Side-chain changes in a two-helix minibinder against an FMN reductase-like protein

The target is an NADPH-dependent FMN reductase-like domain-containing protein from Rhodobacterales, and the sequence used here may be one domain of it. The binder is a minibinder of 76 residues that meets the target with two helices.

Target sequence: MKLVSLVASTRPGSVNCALYSKVAHKLESCGHTLEEMPYAQVENLPQYTPVREETSGLPPFIGTLSRSILQADGLVIASPEYNFSIPGPLKNAIDWVSRIKPYVMTGKPVLLMSASGSPVGGWRGLAALRIPLGCLGARVFPWEITAGAVASVEAVEALSKTEAFRDRIDLAISQFG
Starting binder sequence: GLEERMAALQVEYDDLMERFDAAYLIYMQLQRKKYSDGDAIRQIAAIIQIMIPLDDQLNDVAEQMREVQAQMDAQQ

Co-folded model of the target and the binder:
């Protein structure tokens, strides 16, 4: 599949970027191609409000992001969990994309993943994504990839070498689509 | 002592993790079923209520283990 991906972190040493790199490599080895959208552009979006939409229209990057989603076969989203939910800029991008009709995510499979220092990873943040994405027509894939107890890129690397974690990735990827 | 406390915390952590992982598998299986089984949506809400306290308890045990480890390191 041709996939559009978004990693909701720009900081150096991001564990979510590291997790994404491991999953992306496996996806590519299975014949998928990925177009990673620049999250720095997501972070620079103005806050969605109805007044701002009326007065300024769609930010240019939302046009770019939405066209890439429309042309893709599916989406891959890696997100940290902030306060048991998703980062504000990620939600804001979803708010803006939703203004395009018909919904560009309609019928698109979405693979979710999250890495965190907590023992079980960011499952609550991923759960928070399922309602808005599903209501916007996406087919959020039931198998998600969480990486828990990882506070550094080195910890993600070490986890990625374990058979148990590789089996989680293989389970998610083998049926994705 | 500290070593005995760490061993007890490890047993508790392993038990909580096993219970969380079992619930999480059910959660993902229910996400798969929700497209064909209306009861699955209700059951997703129920399984989340099981997962939340397990997650919270795991974080608490992990914090205690870090504190005990720091005390053990300070005795070295």
């Amino acid at each position: 599949m041709k996939l559009v991906s978004l990693v909701a972190s720009t900081r150096p040493g991001s564990v979510n970027c590291a997790l994404y790199s491991k999953v992306a490599h496996k996806l590519e080895s299975c014949g998928h191609t990925l177009e990673e959208m620049p999250y720095a552009q997501v972070e620079n979006l103005p806050q969605y409000t109805p007044v701002r939409e009326e007065t300024s229209g769609l930010p240019p990057f939302i046009g770019t992001l939405s066209r890439s989603i429309l042309q893709a076969d599916g989406l891959v989203i890696a997100s940290p969990e902030y306060n048991f939910s998703i980062p504000g800029p990620l939600k804001n991008a979803i708010d803006w994309v939703s203004r395009i009709k018909p919904y560009v995510m309609t019928g698109k499979p979405v693979l979710l993943m999250s890495a965190s220092g907590s023992p079980v990873g960011g499952w609550r943040g991923l759960a928070a994504l399922r309602i808005p994405l599903g209501c916007l027509g996406a087919r959020v894939f039931p198998w998600e990839i969480t990486a828990g107890a990882v506070a550094s890129v080195e910890a993600v690397e070490a986890l990625s070498k374990t058979e148990a974690f590789r089996d989680r990735i293989d389970l998610a990827i083998s049926q994705f689509g | 002592g500290l070593e005995e406390r760490m061993a007890a915390l490890q047993v508790e952590y392993d038990d909580l993790m096993e219970r969380f992982d079992a619930a999480y598998l059910i959660y993902m299986q229910l996400q798969r079923k929700k497209y064909s089984d209306g009861d699955a949506i209700r059951q997703i809400a129920a399984i989340i209520q099981i997962m939340i306290p397990l997650d919270d308890q795991l974080n608490d045990v992990a914090e205690q283990m870090r504190e005990v480890q720091a005390q053990m390191d300070a005795q070295q």

The site on the target combines a helix carrying Trp123, Arg124, Ala127 and Arg130 with two loop stretches, Ser118 to Val120 and Arg139 to Glu144. Pro109 and Thr146 on strands and Gln175 on another helix complete it. It is therefore a mixed surface: greasy and aromatic at Pro119, Val120, Trp123, Pro142 and Trp143, positively charged at its arginines, and negatively charged at Glu144.

In the starting design, binder helix 1 runs from Tyr13, near the target's Pro119, to Tyr35, near Val140. Helix 2 sets Ile48, Met51 and Ile52 against Trp123, and Asp55 and Asp56 beside Arg124. No binding was ever measured: both the structures and the effects described here are a computer model's predictions. Each variant is compared with the reference, the best design so far, which at first is the starting design.

Upon Y13N, M51F and I52F, the complex with the target is predicted to form much less readily, so the reference stays. In the reference, Tyr13 rests on the target's Pro119, while Met51 and Ile52 cover Trp123. None of the three new side chains is placed reliably. The two phenylalanines may be too bulky here, but the changes come together and none can be singled out.

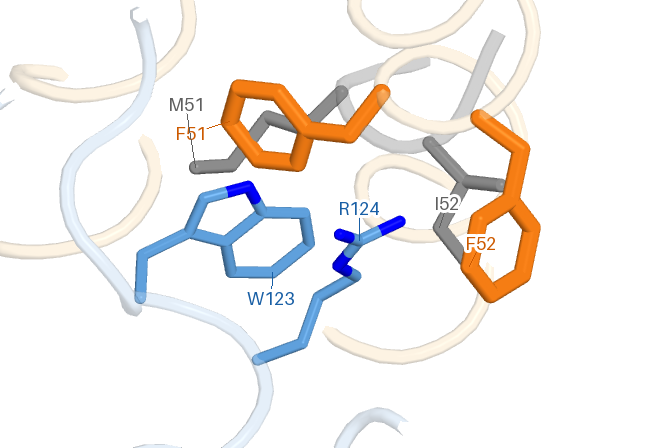
Binder changes M51F and I52F near target residues Trp123 and Arg124, with the old side chains in gray, the new ones in orange and the target in blue. The close-ups each come from a single predicted structure, whose polar contacts are dashed; the text follows the consensus of the predictions, so the two can differ.

Our calculations indicate that L58Y with A62I strongly disfavors complex formation with the target, and the reference is kept. Leu58 sits on the target's Pro119, which Ala62 only grazes. Both replacements are larger, and neither settles into a dependable position in the model. Added bulk beside Pro119 may be the problem.

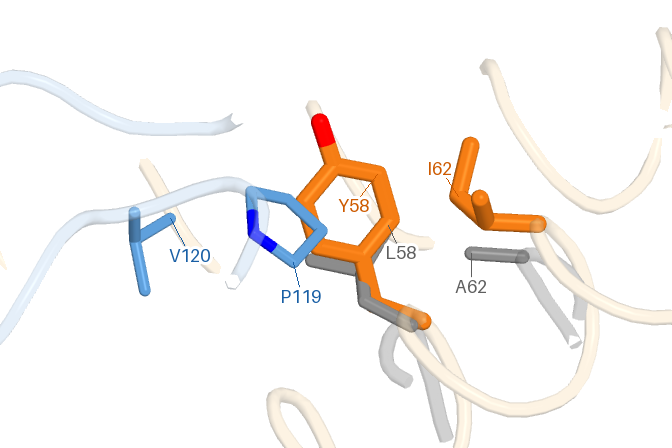
Binder changes L58Y and A62I near target residues Pro119 and Val120.

Here's the takeaway for D56K with L58A: predicted binding deteriorates sharply, and the reference is unchanged. Asp56 forms a salt bridge with the target's Arg124, and Lys56 makes no lasting contact. Ala58 keeps only a trace of Leu58's contact with Pro119, though the binder's Asn59 now touches that proline. Ile52 also loses its backbone hydrogen bond to Arg124. A likely reason is that lysine brings positive charge toward an arginine, with the smaller alanine perhaps adding to the loss.

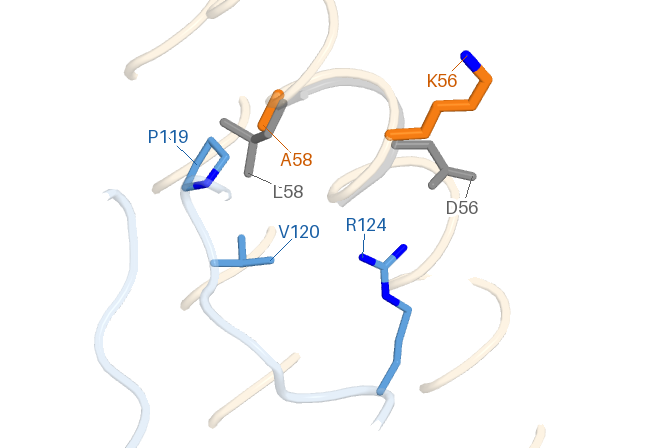
Binder changes D56K and L58A near target residues Pro119, Val120 and Arg124.

Introduced into this binder, F20L with Y24F is a large predicted setback for binding, so the reference remains. Phe20 lies against the target's Val120 and Trp123. Tyr24 touches Trp123, Glu144 and Thr146 and hydrogen-bonds to Glu144. Neither new side chain is placed with confidence. Phenylalanine at 24 has no hydroxyl to offer Glu144, which may contribute, as may the loss of an aromatic ring at 20.

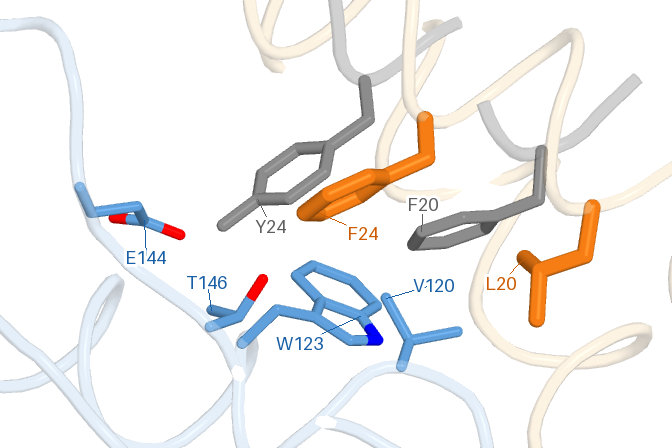
Binder changes F20L and Y24F near target residues Val120, Trp123, Glu144 and Thr146.

Upon F20Y and A62Q, the complex with the target is predicted to form about as readily, and the reference is not replaced. Tyr20 keeps Phe20's contacts with Val120 and Trp123, as might be expected when one aromatic ring replaces another. Gln62 gains contact with Pro119 and a hydrogen bond to the backbone of Gly117. Meanwhile, the binder's Tyr24 loses its contacts with Trp123 and Thr146, which may offset the gain.

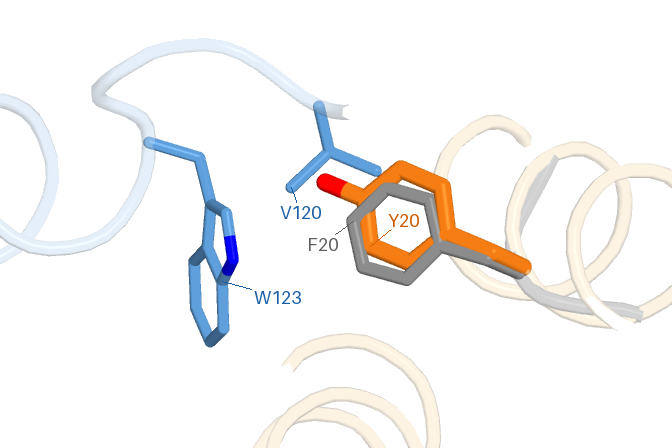
Binder change F20Y near target residues Val120 and Trp123.

Our calculations indicate that R32Q with S36E favors complex formation with the target, and this variant becomes the reference. Arg32 lies against the target's Pro142 and Trp143; Gln32 keeps only the proline contact. Position 36 has no lasting target contact before or after. The contacts alone don't explain the gain, though a neutral side chain may suit this largely uncharged patch better than arginine does.

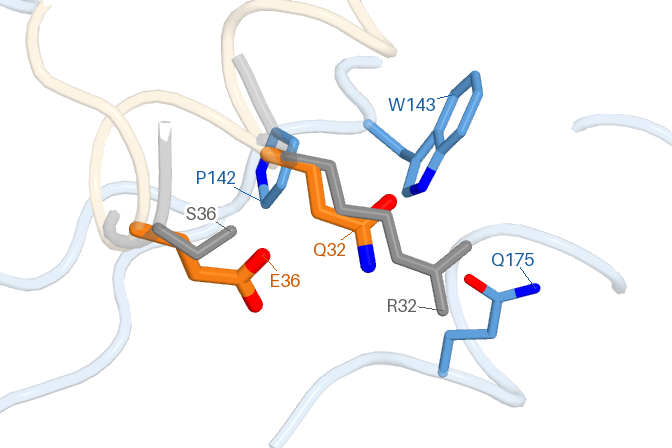
Binder changes R32Q and S36E near target residues Pro142, Trp143 and Gln175.

Here's the takeaway for Y24E with D55S: predicted binding holds roughly steady, and the reference stays. Glu24 sits near the target's Glu144, a like charge, but hydrogen-bonds to Thr146 and forms a salt bridge with Arg168. Ser55 keeps Asp55's contact with Val120 and hydrogen bond to Trp123 but gives up the salt bridge with Arg124. These gains and losses may cancel.

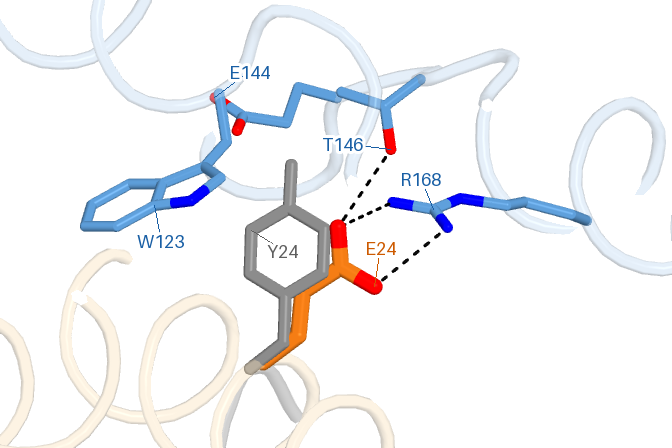
Binder change Y24E near target residues Trp123, Glu144, Thr146 and Arg168.

Introduced into this binder, Y24H with Y35L is a roughly neutral change for predicted binding, and the reference is retained. His24 keeps Tyr24's hydrogen bond to Glu144 and its contact with Thr146 but leaves Trp123. Tyr35 only skims Ala138, Arg139 and Val140 in this reference, and Leu35 makes no lasting contact. Keeping a polar partner for Glu144 may be what holds the result level.

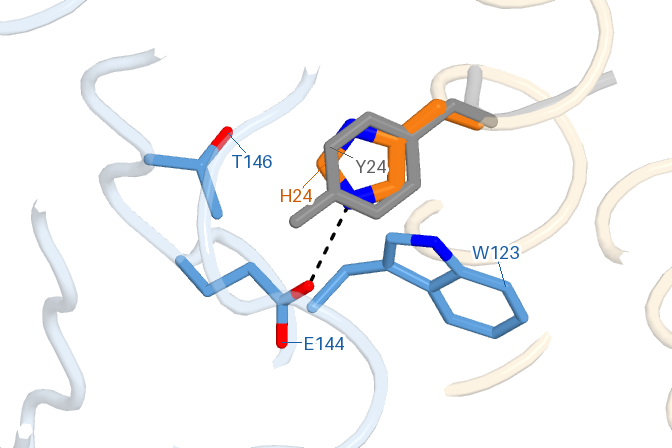
Binder change Y24H near target residues Trp123, Glu144 and Thr146.

Upon Y13Q and Q31T, the complex with the target is predicted to form much less readily, leaving the reference in place. Gln13 loses Tyr13's contact with Pro119, while Thr31 still touches Arg130 and Pro142 as Gln31 did. The contacts therefore point toward position 13, where a polar chain replaces an aromatic one, but the two changes are not separated.

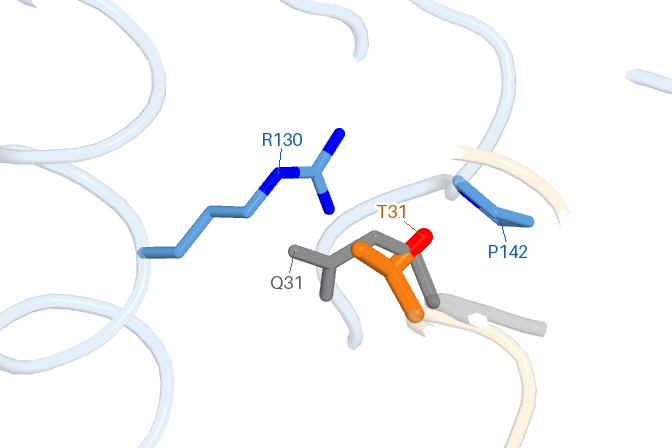
Binder change Q31T near target residues Arg130 and Pro142.

Our calculations indicate that Q31S with I48V strongly disfavors complex formation with the target, and the reference stands. Ser31 keeps Pro142 but no longer reaches Arg130, plausibly because it is shorter than glutamine. Val48 still touches Trp123, as Ile48 does, with a slightly smaller side chain. These modest differences don't fully account for so large a drop.

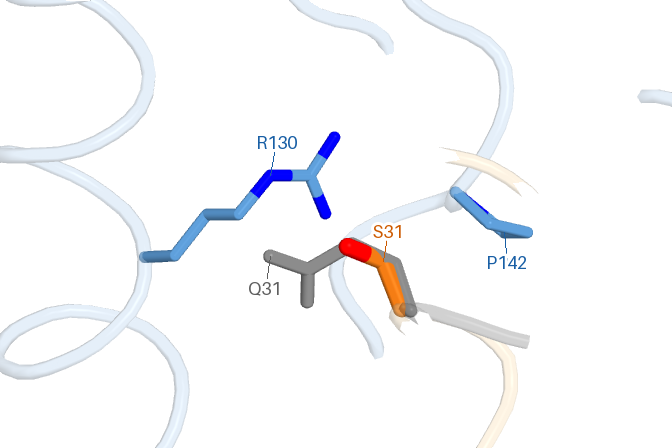
Binder change Q31S near target residues Arg130 and Pro142.

Here's the takeaway for M17W with Q31D: predicted binding deteriorates sharply, and the reference is not updated. Asp31 keeps contact with Arg130 and Pro142 and adds a salt bridge with Arg130. Trp17 holds on to Val120 but loses Met17's contact with Pro119. Tryptophan's bulk may fit poorly there; in any case, the new salt bridge does not rescue the pair.

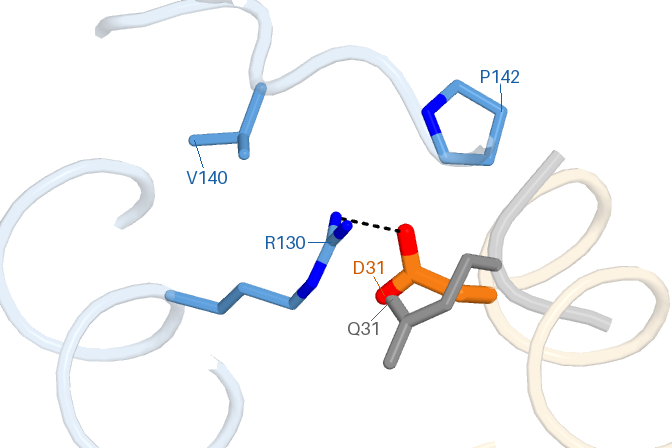
Binder change Q31D near target residues Arg130, Val140 and Pro142.

Introduced into this binder, M28N with M51I is a large predicted setback for binding, and the reference holds. Asn28 still touches Trp143 and adds a hydrogen bond to the backbone of Pro142, while the binder's Gln32 gains one to Trp143. Ile51 keeps Met51's contact with Trp123. Hydrogen bonds are gained, yet the result is poor, perhaps because asparagine offers Trp143 less greasy surface than methionine.

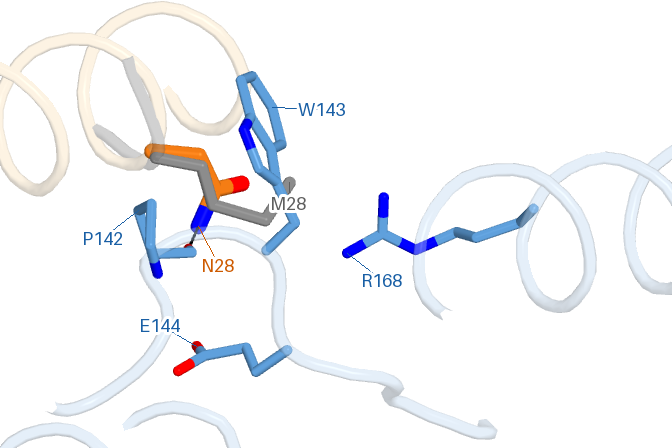
Binder change M28N near target residues Pro142, Trp143, Glu144 and Arg168.

Upon Y24K, R42E and I52T, the complex with the target is predicted to form more readily, and this variant becomes the reference. Lys24 forms a salt bridge with Glu144 and a hydrogen bond to Thr146, giving up Tyr24's contact with Trp123. Thr52 keeps only a faint touch on Trp123 and Arg124, and position 42 has no lasting target contact either way. Elsewhere, Gln32 gains a hydrogen bond to Trp143 and Tyr35 one to Arg139. Lysine's charge, opposite to that of Glu144, is a likely contributor, though the three changes are not separated.

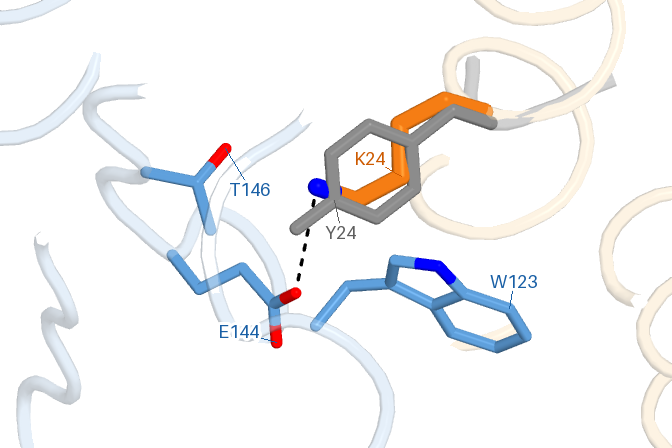
Binder change Y24K near target residues Trp123, Glu144 and Thr146.

Our calculations indicate that Q32M with D56N strongly disfavors complex formation with the target, so the reference is kept. Met32 still touches Pro142 but loses Gln32's hydrogen bond to Trp143. Asn56 hydrogen-bonds to Arg124 where Asp56 forms a salt bridge. Both positions lose a polar or charged interaction, which may explain the drop without showing which matters more.

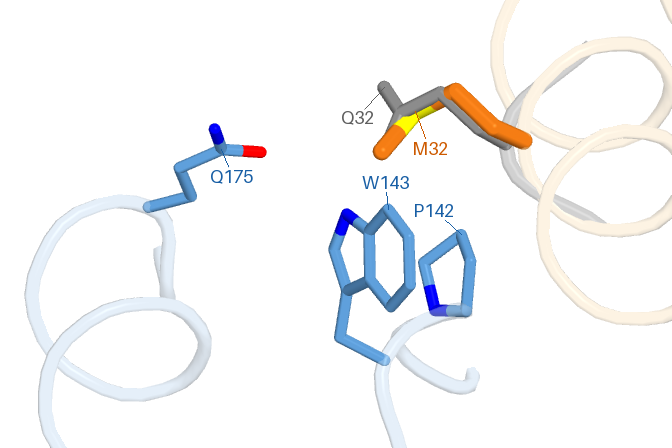
Binder change Q32M near target residues Pro142, Trp143 and Gln175.

Here's the takeaway for Y35F with N59D: predicted binding deteriorates, and the reference stays. Phe35 keeps Tyr35's contacts with Arg139, Val140, Phe141 and Pro142 but, lacking the hydroxyl, loses the hydrogen bond to Arg139. Asp59 retains light contact with Ser118 and Pro119 but not with Arg124. The lost hydrogen bond is a plausible cause, though not an isolated one.

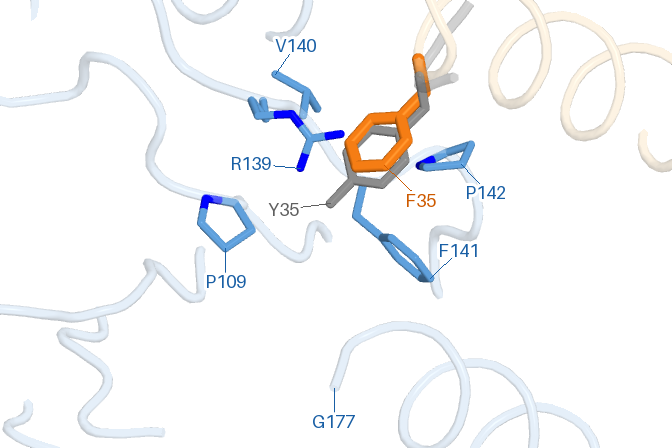
Binder change Y35F near target residues Pro109, Arg139, Val140, Phe141, Pro142 and Gly177.

Introduced into this binder, D37G with I41S is a predicted improvement for binding, and this variant becomes the reference. Position 37 lies in the loop between the helices and position 41 early in helix 2. Neither has a lasting target contact before or after, so the contacts don't explain the gain. An effect on the binder's own fold is possible but not shown.

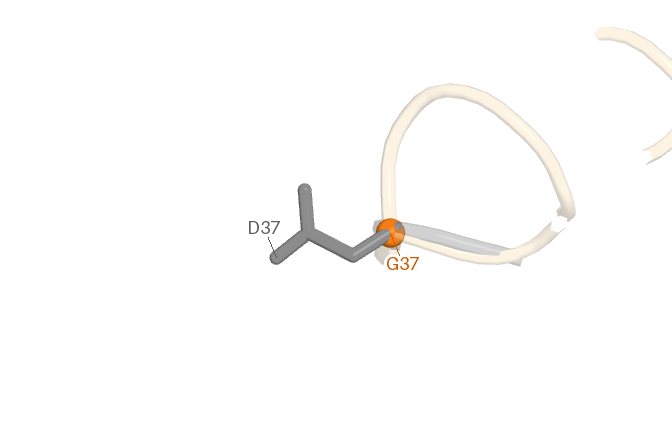
Binder change D37G in the loop between the helices, with no target residue close enough to be drawn.

Upon S41A and T52I, the complex with the target is predicted to form about as readily, and the reference is unchanged. Ile52 makes fuller contact with Trp123 and Arg124 than Thr52, but the binder's Asp55 loses its contact with Trp123, which may cancel the benefit. Position 41 remains clear of the target.

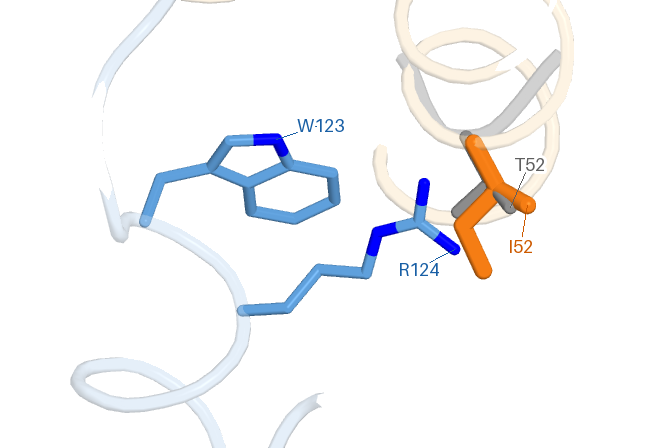
Binder change T52I near target residues Trp123 and Arg124.

The best design overall is therefore the reference that carries D37G and I41S on top of R32Q, S36E, Y24K, R42E and I52T. It is predicted to bind far better than the starting design.

Final binder sequence: GLEERMAALQVEYDDLMERFDAAKLIYMQLQQKKYEGGDASEQIAAIIQIMTPLDDQLNDVAEQMREVQAQMDAQQ

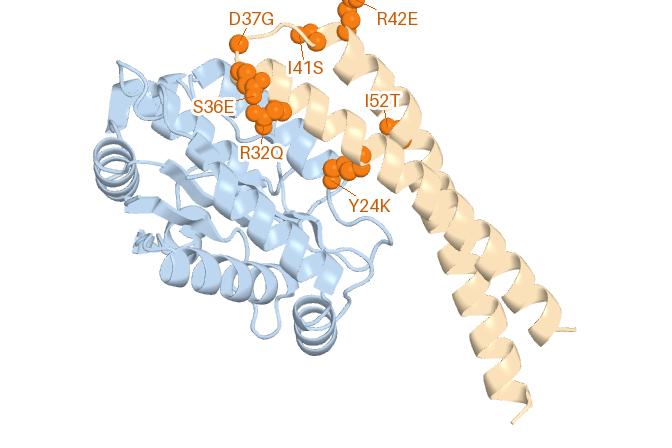
The whole final complex, with the target in pale blue, the binder in pale orange and the side chains that differ from the start as orange spheres.

What does this target want from a binder? Around Pro119, Val120 and Trp123, the predictions favor keeping Tyr13, Met17, Ile48, Met51 and Leu58, and an aromatic residue at 20, where phenylalanine and tyrosine do about equally well. Every variant that alters one of those first five does much worse, though always alongside another change. Position 52 is more tolerant: threonine and isoleucine come out about level.

Near Glu144, the predictions favor a polar side chain at 24, and lysine appears in the only improved variant there. Near Arg124, they favor an acid at 56, since both lysine and asparagine accompany large losses; serine at 55 is tolerated in the one pairing tried. Along the loop from Arg139 to Trp143, they favor Met28, Gln31, Gln32 and, in the final design, Tyr35 with its hydroxyl. Threonine, serine and aspartate at 31 all accompany large losses, but never alone.

What to avoid, then, is positive charge facing Arg124, polar replacements for Tyr13 against Pro119, and trust in a new hydrogen bond or salt bridge as proof of a better design. Positions 36, 37, 41 and 42 also deserve attention: they don't touch the target, yet changes there appear in the improved variants, for reasons the contacts leave open.